# Editing an antibody against a WYL domain-containing protein

The target is a WYL domain-containing protein from Micrococcales, or possibly one domain of it. Its site combines proline-bearing loops, a strand rich in charged residues and neighboring helices.

Target sequence: MQHSVTAAPYRHVARVRGHAPAEEVAVQVPPQVGRVEEDREPGWCVLVAGADRLDAIAVHVAMLGYEAEVLEPEELRTVAAGLGRRLTAMGTGGGGTT

The binder is an antibody Fv, with heavy and light variable domains, and starts as: VH: EVQLVESGGGLIQPGGSLRLSCAASGLTISDYQMSWVRQAPGKGLEWVSVITGGSVTLYADSVKGRFTISRDNSKNTLYLQMNSLRAEDTAVYYCARQEFFFDSWGQGTLVTVSS VL: DIQMTQSPSSLSASVGDRVTITCQASQDIGEYLNWYQQKPGKAPKLLIYDASKLHTGVPSRFSGSGSGTDFTFTISSLQPEDIATYYCQQAFKYPVTFGQGTRLEIK

Backbone model:
């Protein structure tokens, strides 16, 4: 008997706190990506998202358009920061390093 | 070992109410997203409702306003309160854990809504 | 709502045959497509998630492919225990929706 309680289907599961009501965000998150929980503070939520790649999670969160903070894993903070740098470079002329 | 056991189905007249229960063992129901999925006799599967690990709930349009999903964490039990039942609500009702997809299902409980 | 249309509605094949079932979504769902097997009188069982990934413990004769709107489920060599109804299911948005099912029988 195989069961997923002890084994996750995805390599990474992240928790990200967002400045938006849980009900509003839950409608926008694909069921296959994750779920949304209420935060203790009204107007905030926690997204629990899974993927085989951390940058896929970072992209999903960025596309939701709310202020957000990575709770876990710590490696997702680094991935999100790197993505932000690449996006900034793309928008200012393709990585204008000299 | 995960088990989900539904109960509370039966024969009811249109306009009546029933509460379905799904008792869980081998998992803590509050840690997961939980759904009800139904199947009319000889027909396909239809998602009904979901509750997250918190208190966020979503419903299919066909049941919104009539059905309420809930849980009692102290009893490790998921519920579906069904009000204003209609003939088209006749189905086997499954509870399922939805951690990205429906990976654990109960055996189902039959609800028959008939005059 | 996203509508899922399966083909064929039923089929009959011999042990050892390659079986193919298709599923079409009414809009682009990326790869957020799952396949379930349901035997008579039993609850559905997940076989494939994310269009092509085998769930734990599922025999390798089962496979899936596709993205966007067109998806394919294949049994490479049909076995007697594969008699069931097969459903596709999109998990791109709520309400999650299922195909109408494909009934598979052995000749």
């Amino acid at each position: 008997m195989q069961h997923s309680v002890t084994a996750a289907p995805y390599r990474h599961v992240a928790r990200v706190r967002g400045h938006a009501p849980a009900e509003e965000v839950a409608v926008q998150v694909p069921p296959q990506v994750g779920r949304v929980e209420e935060d203790r503070e009204p107007g905030w939520c926690v997204l629990v998202a899974g993927a085989d790649r951390l940058d896929a999670i970072a992209v999903h969160v960025a596309m939701l358009g709310y202020e957000a903070e990575v709770l876990e894993p710590e490696e997702l903070r680094t991935v999100a920061a790197g993505l932000g740098r690449r996006l900034t470079a793309m928008g200012t002329g393709g990585g204008g390093t000299t | 070992e995960v088990q989900l056991v539904e109960s509370g189905g039966g024969l009811i007249q249109p306009g009546g109410s029933l509460r379905l229960s799904c008792a869980a063992s081998g998992l803590t129901i509050s840690d997961y997203q939980m759904s009800w999925v139904r199947q009319a006799p000889g027909k396909g599967l239809e998602w009904v409702s979901v509750i997250t690990g918190g208190s966020v709930t979503l419903y299919a349009d066909s049941v919104k306003g009539r059905f309420t999903i809930s849980r009692d964490n102290s009893k490790n039990t998921l519920y579906l309160q069904m009000n204003s039942l209609r003939a088209e609500d006749t189905a086997v009702y499954y509870c399922a854990r939805q951690e990205f997809f429906f990976d654990s299902w109960g055996q189902g409980t039959l609800v028959t809504v008939s005059s | 709502d996203i509508q899922m249309t399966q083909s064929p509605s039923s089929l009959s094949a011999s042990v050892g045959d390659r079986v193919t079932i298709t599923c079409q979504a009414s809009q682009d769902i990326g790869e957020y497509l799952n396949w379930y097997q349901q035997k008579p009188g039993k609850a559905p069982k997940l076989l494939i998630y994310d269009a092509s990934k085998l769930h734990t413990g599922v025999p390798s004769r089962f496979s899936g492919s596709g993205s966007g709107t067109d998806f394919t489920f294949t049994i490479s060599s049909l076995q007697p225990e594969d008699i069931a109804t097969y459903y596709c299911q999109q998990a791109f948005k709520y309400p999650v929706t299922f195909g109408q099912g494909t009934r598979l029988e052995i000749k």

None of these antibodies has been made or tested; every structure and binding outcome is computed. Residues are numbered sequentially along each chain. Each variant is compared with the parent sequence, meaning the best design so far.

1. What is your call on heavy E99K with light T56Q/Y94V: keep, cut or indifferent? Cut; predicted binding worsens sharply. In the parent, heavy Glu99 forms a salt bridge with target Arg35, light Tyr94 rests on target Pro31, and light Thr56 makes no lasting contact. The variant cannot be placed reliably, but putting a positive lysine beside an arginine is a plausible cause.

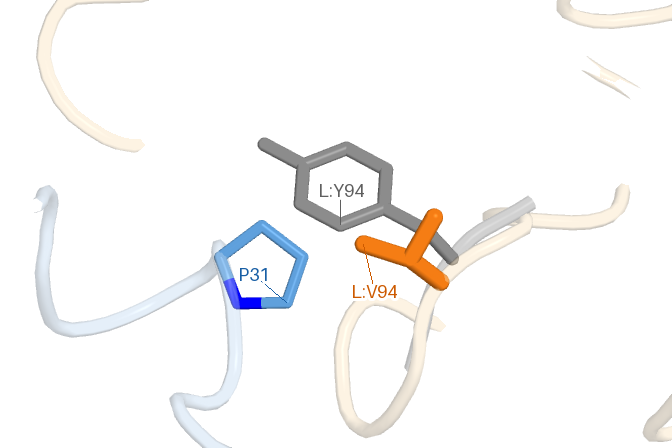
Light Y94V beside target Pro31, with the old side chain in gray, the new one in orange and the target in blue. Here and below, any dashes link polar atoms that lie close in one sampled model; the description keeps to bonds found in a majority of the models.

2. Is the heavy L58Y/F100S variant a stronger or weaker binder than the parent sequence? Weaker, by prediction. Heavy Phe100 lies against target Pro9, Tyr10, Gln32 to Gly34, Ala49 and Gly50. Serine keeps only Tyr10 and Gln32, though it hydrogen-bonds to the latter. Heavy Tyr58 adds a bond to the backbone of target Val27, while heavy Thr52 loses its bond to target Val36. The new bonds apparently cannot repay the lost packing.

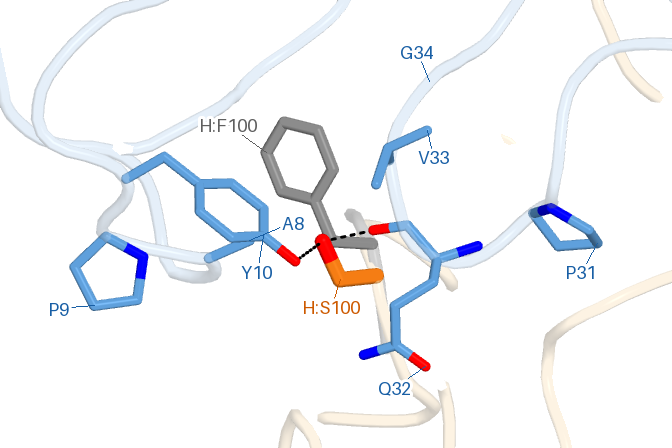
Heavy F100S with target Ala8 to Tyr10 and Pro31 to Gly34.

3. True or false: heavy F101L with light N34D changes binding very little. False; modelled binding deteriorates. Heavy Leu101 still meets target Pro9 and adds Gln32, and light Asp34 hydrogen-bonds to that glutamine just as asparagine does. The contacts do not explain the loss, though burying a new charge could be costly.

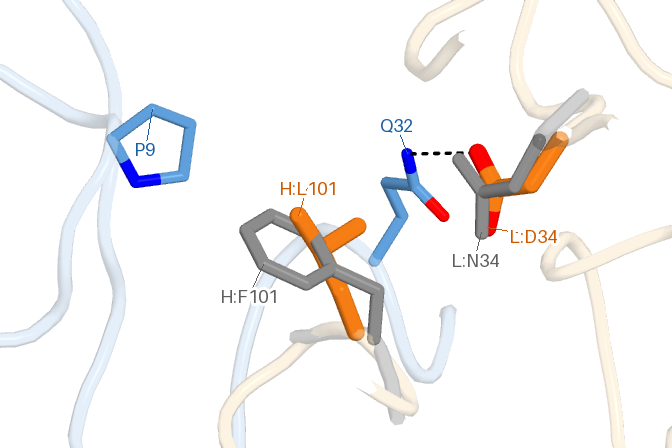
Heavy F101L and light N34D with target Pro9 and Gln32.

4. Keep, cut or indifferent: where does heavy Q33L/F100L land? Cut; computed binding is far worse. In the parent, heavy Gln33 leans on target Arg35 and heavy Phe100 covers a broad patch. No trustworthy pose emerges for the variant. Leucine may be a poor substitute for a flat ring, but either edit could be responsible.

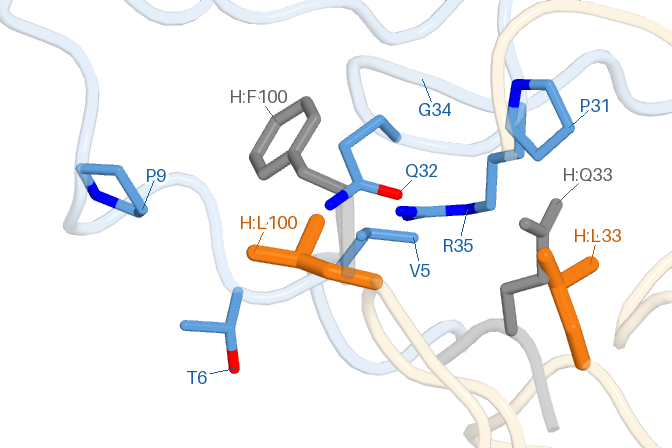
Heavy Q33L/F100L near target Pro9, Gln32, Gly34 and Arg35.

5. Does light F92N/Y94W make a stronger or weaker binder? Stronger in the prediction, so both edits enter the parent sequence. Light position 92 only grazes target Pro30 and Pro31, before and after. Light Trp94 sits on Pro31 as tyrosine does, and heavy Val56 gains contact with target Glu23. Aromatic rings pair well with proline, and the larger one may fit better.

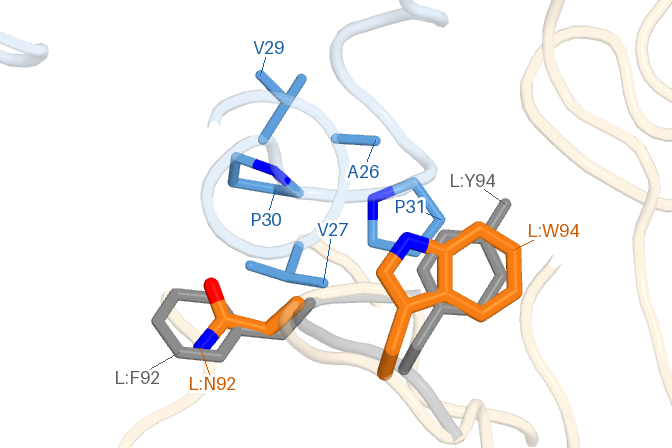
Light F92N/Y94W with target Ala26, Val27 and Val29 to Pro31.

6. True or false: heavy T52V/F100N leaves binding about where it is. False; predicted binding falls steeply. Heavy position 52 makes only glancing contact either way. Heavy Asn100 hydrogen-bonds to the backbone of target Gln32 and Val33 but gives up packing against Pro9, Val33, Gly34 and Gly50. Light Tyr49 also loses its bond to target Pro9 and its packing on Tyr10. Again, polar bonds seem a poor trade for the ring.

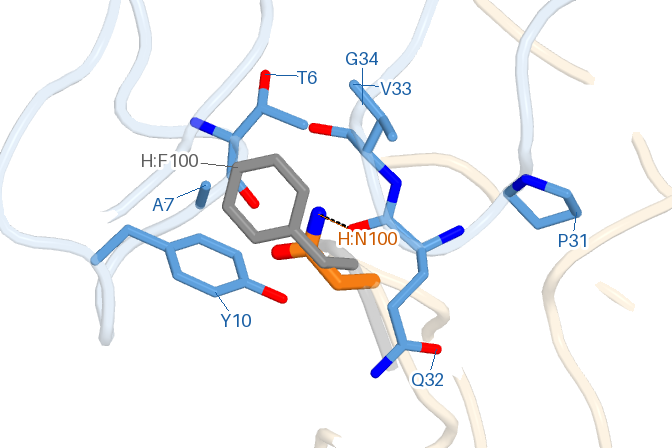
Heavy F100N near target Tyr10 and Pro31 to Gly34.

7. Would you keep or cut heavy F101W with light D50H, or is it a toss-up? Cut; binding is expected to worsen. Heavy Trp101 reaches target Tyr10 as well as Pro9. Light His50 holds on to Tyr10 but lacks aspartate's hydrogen bond to target Gln32. The heavy chain also loses hydrogen bonds to target Arg35 and Glu38, suggesting that the bulkier pair shifts the fit.

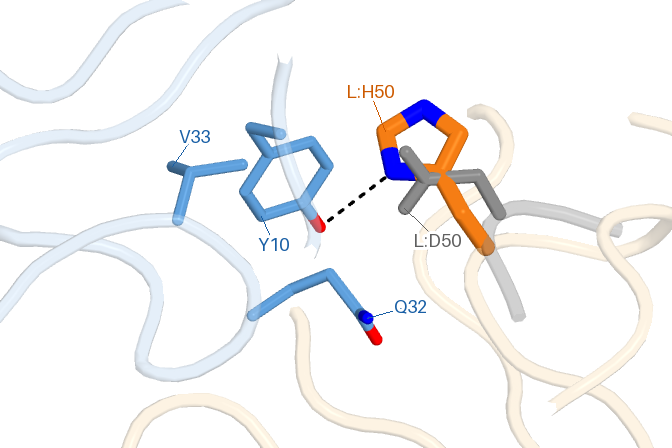
Light D50H with target Tyr10, Gln32 and Val33.

8. Is heavy G54K with light W94I stronger or weaker than the parent sequence? Much weaker, as modelled. In the parent, heavy Gly54 brushes target Glu38 and light Trp94 covers target Pro31. The variant's placement is uncertain, so we can only guess that it misses the ring, glycine's backbone freedom, or both.

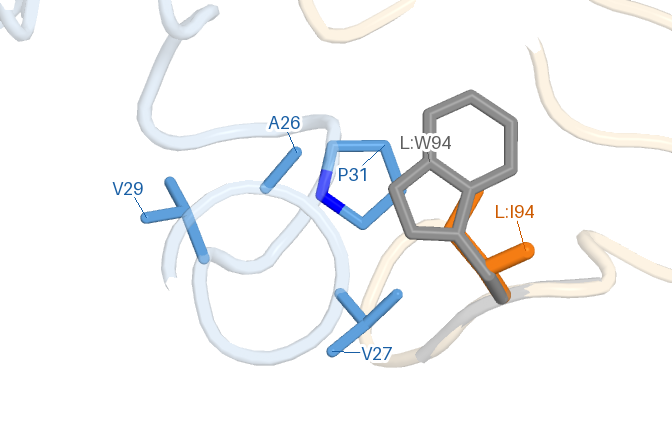
Light W94I, laid onto the parent's pose, with target Ala26, Val27, Val29 and Pro31.

9. True or false: heavy T52Q/F101V with light V96E hardly affects binding. False; predicted binding improves, and all three edits carry forward. Where threonine scarcely reaches the target, the longer heavy Gln52 lies along target Arg35 and hydrogen-bonds to the Val36 backbone. Heavy Val101 and light Glu96 preserve contact with target Pro9 and Pro31, respectively. Light Trp94 gains bonds to the backbone of target Ala26 and Val29. These gains plausibly outweigh the packing lost at target Ala22, Glu23 and Pro30.

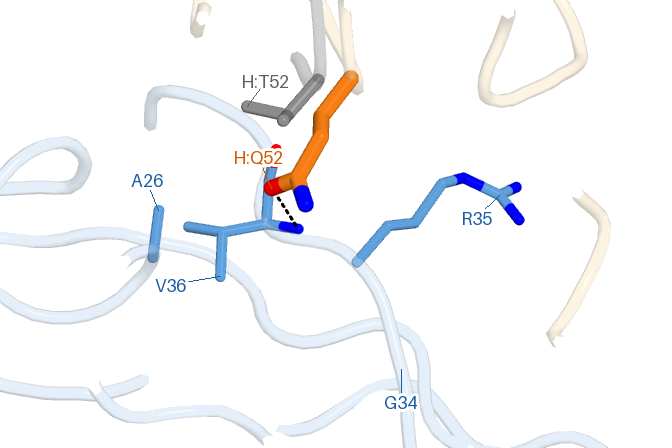
Heavy T52Q with target Ala26 and Gly34 to Val36.

10. Make a call on heavy G53S with light H55Y: keep, cut or indifferent? Keep; computed binding improves, and both join the parent sequence. Heavy Ser53 exchanges glycine's backbone bond to target Val36 for hydrogen bonds to Arg35 and Glu37, fitting partners for a hydroxyl that can both accept and donate. Light Tyr55 bonds to the backbone of target Ala7, where histidine has no stable contact. Either edit may supply the gain.

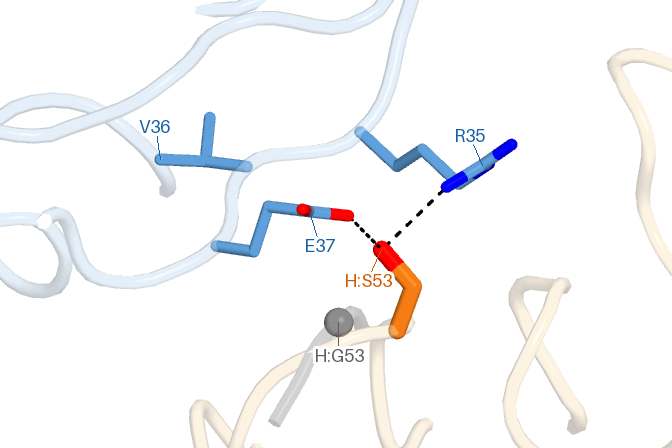
Heavy G53S with target Arg35, Val36 and Glu37.

11. Stronger or weaker: how does heavy Q52L with light K93Y/W94Y compare with the parent sequence? Far weaker, by prediction. Heavy Leu52 has no amide to bond with target Val36, and neighboring Ser53 loses its bonds to target Arg35 and Glu37. Light Tyr94 stays on target Pro31 but lacks tryptophan's bonds to Ala26 and Val29, while light position 93 remains marginal. The missing hydrogen bonds are the likely cost.

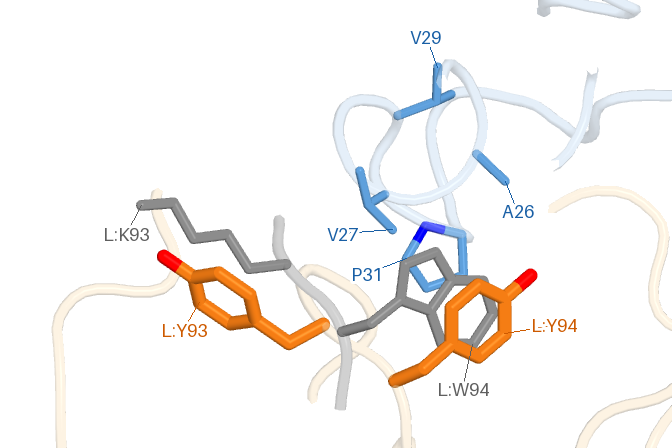
Light K93Y/W94Y with target Ala26, Val27, Val29 and Pro31.

12. True or false: heavy V101P/S104D makes little difference. False; modelled binding deteriorates badly. Heavy Pro101 keeps target Pro9 but swaps Gln32 for Ala8, and heavy position 104 has no regular partner in either form. Heavy Phe100 loses target Val48 and Ala49, and light Tyr32 loses its bond to target His60. Proline's constrained backbone may reshape the loop that presents Phe100.

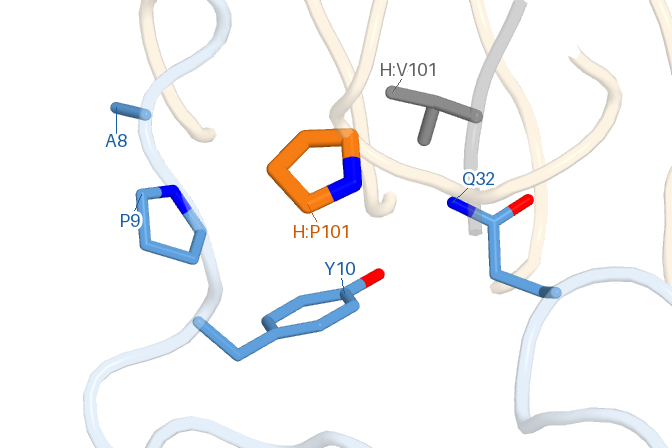
Heavy V101P with target Ala8, Pro9, Tyr10 and Gln32.

13. Is light Y32K/N92L one to keep, cut or shrug at? Cut; expected binding worsens. Light Tyr32 nestles against target Gln32, Val33 and His60 and hydrogen-bonds to the histidine. Lysine retains only Gln32 and bonds to target Tyr10 instead. Light Leu92 settles onto target Pro30, but that apparently cannot offset losing the ring and the bond from light Tyr55 to target Ala7.

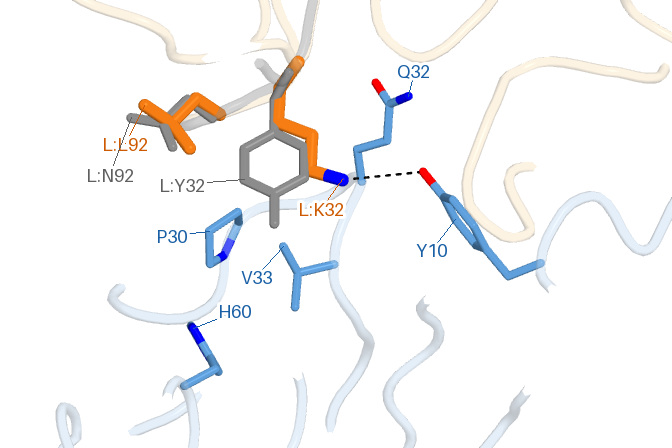
Light Y32K/N92L with target Tyr10, Pro30, Gln32, Val33 and His60.

14. Does heavy R97P with light Y32S/N34L bind more strongly or more weakly? Much more weakly, in the computation. Light Ser32 and Leu34 merely skim target Gln32, without tyrosine's packing or asparagine's hydrogen bond. Heavy Pro97 loses only a faint contact with target Thr6, though it may distort its loop. Heavy-chain bonds to target Glu37 and Glu38 vanish too, hinting at a wider disturbance.

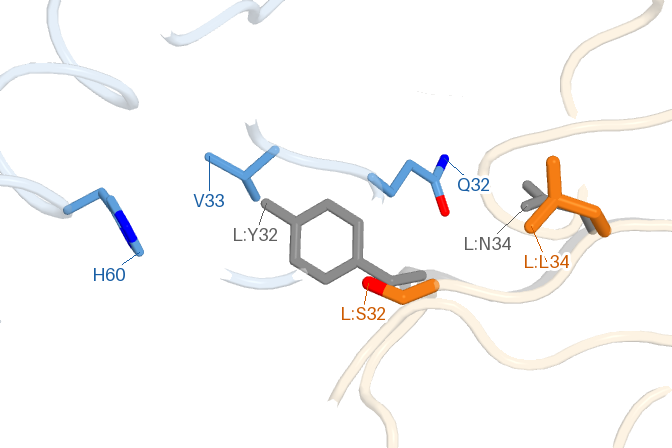
Light Y32S/N34L with target Gln32, Val33 and His60.

15. True or false: heavy S53H with light D50S/K53Q changes binding very little. False; predicted binding drops a long way. Heavy His53 touches target Glu37 but lacks serine's bonds to it and to Arg35. Light Ser50 keeps the bond to target Gln32 but abandons Tyr10, and neutral light Gln53 cannot form lysine's salt bridge with target Asp52. Each edit removes a polar interaction, so all may contribute.

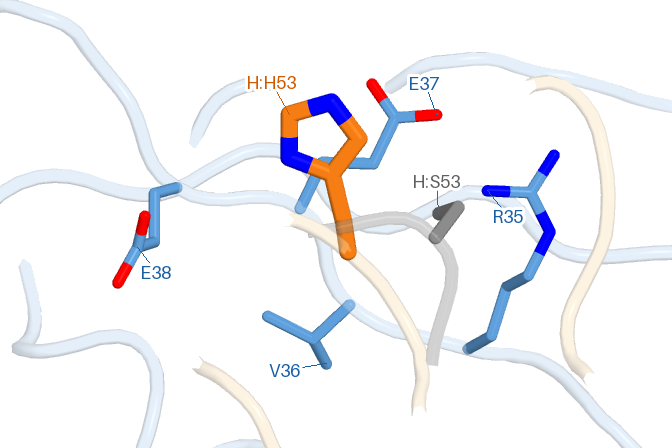
Heavy S53H with target Arg35 to Glu38.

16. What about heavy Q52N with light Y49D: keep, cut or indifferent? Cut; modelled binding is far worse, with no dependable pose to inspect. Asparagine may be too short to copy the bond from heavy Gln52 to target Val36. Light Tyr49, a framework residue, lies on target Pro9 and Tyr10 and bonds to the Pro9 backbone, a role a small acid seems unlikely to fill.

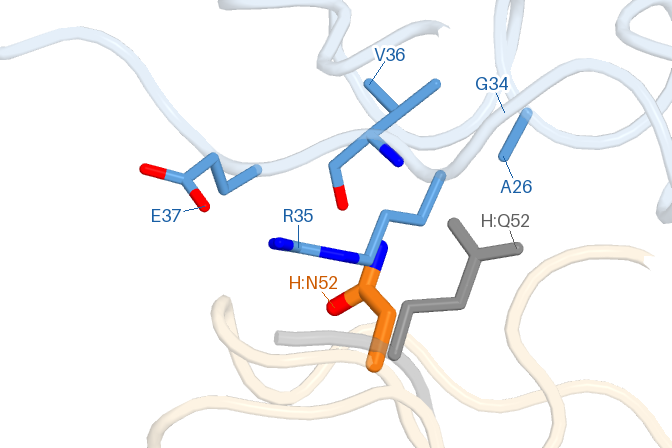
Heavy Q52N, laid onto the parent's pose, with target Ala26 and Gly34 to Glu37.

17. Is the heavy Q98I/F100Q variant stronger or weaker than the parent sequence? It is predicted to be much weaker. Heavy Ile98 gives up just a slight touch on target Pro31. Heavy Gln100 bonds to the backbone of target Val33 but no longer packs against Gln32 or Val48 to Gly50, and heavy-chain bonds to target Glu37 and Glu38 disappear. The missing ring is the likelier cause.

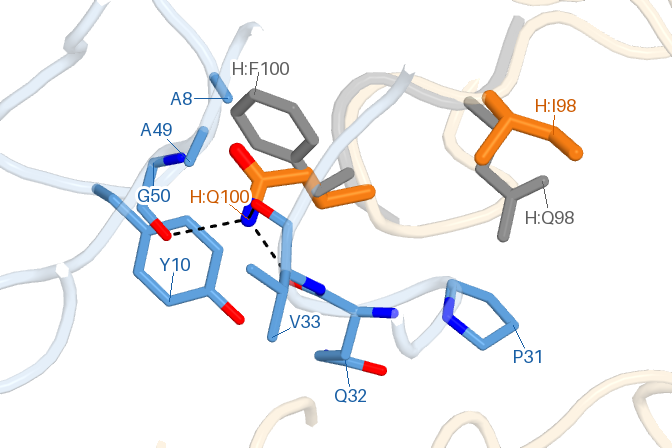
Heavy Q98I/F100Q near target Tyr10, Pro31 to Val33, Ala49 and Gly50.

18. True or false: heavy F100Y with light W94Y/E96F leaves binding nearly unchanged. False; computed binding deteriorates greatly. Heavy Tyr100 keeps much of its patch, gaining target Val13 but losing Val48 and Ala49. Light Tyr94 and Phe96 both remain on target Pro31, yet tryptophan's backbone bonds are gone, and heavy Gln52 lets go of target Arg35 and Val36. Aromatic character alone appears insufficient.

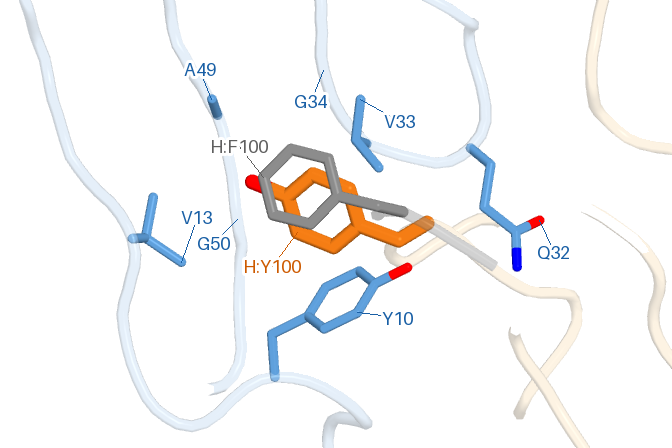
Heavy F100Y with target Tyr10, Val13, Gln32 to Gly34, Ala49 and Gly50.

The best design overall is variant 10, carrying heavy T52Q/G53S/F101V and light H55Y/F92N/Y94W/V96E. It is predicted to bind far better than the start, and its interface is modelled with confidence.

Final sequence: VH: EVQLVESGGGLIQPGGSLRLSCAASGLTISDYQMSWVRQAPGKGLEWVSVIQSGSVTLYADSVKGRFTISRDNSKNTLYLQMNSLRAEDTAVYYCARQEFVFDSWGQGTLVTVSS VL: DIQMTQSPSSLSASVGDRVTITCQASQDIGEYLNWYQQKPGKAPKLLIYDASKLYTGVPSRFSGSGSGTDFTFTISSLQPEDIATYYCQQANKWPETFGQGTRLEIK

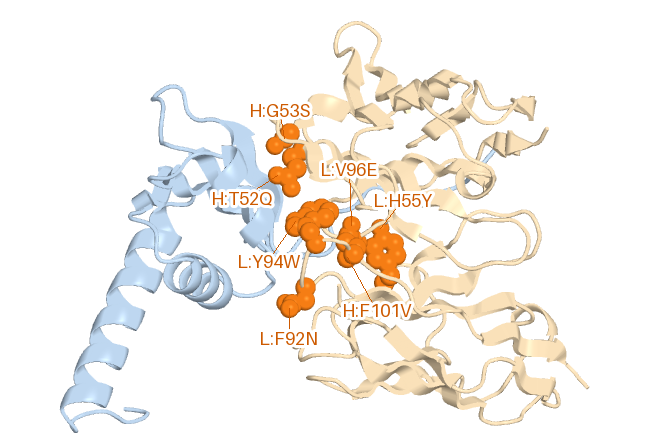
The final complex, with the target in pale blue, the binder in pale orange and side chains that differ from the start as orange spheres.

What does this target want from a binder? Every variant combines edits, so preferences at single positions are inferences. The predictions favor phenylalanine at heavy 100, spread across target Tyr10, Gln32 to Gly34 and Val48 to Gly50, with a compact valine next door at heavy 101. They also favor tryptophan at light 94, which both covers target Pro31 and hydrogen-bonds to nearby backbone. Tyrosines suit light 32, 49 and 55, where they bond to target His60, Pro9 and Ala7, respectively.

Along the target's charged strand, the predictions favor polar side chains with suitable reach: heavy Gln52 for the Val36 backbone, heavy Ser53 and Ser55 for Arg35, Glu37 and Glu38, and acidic heavy Glu99 opposite Arg35. Light Asn34 and Asp50 supply partners for target Gln32, and basic light Lys53 pairs with target Asp52.

The same predictions argue against replacing heavy Phe100, even with tyrosine, shrinking the light-chain rings at 32, 49 and 94, breaking the salt bridges, or putting proline at heavy 97 or 101. Above all, they discourage giving up broad aromatic packing for a new hydrogen bond.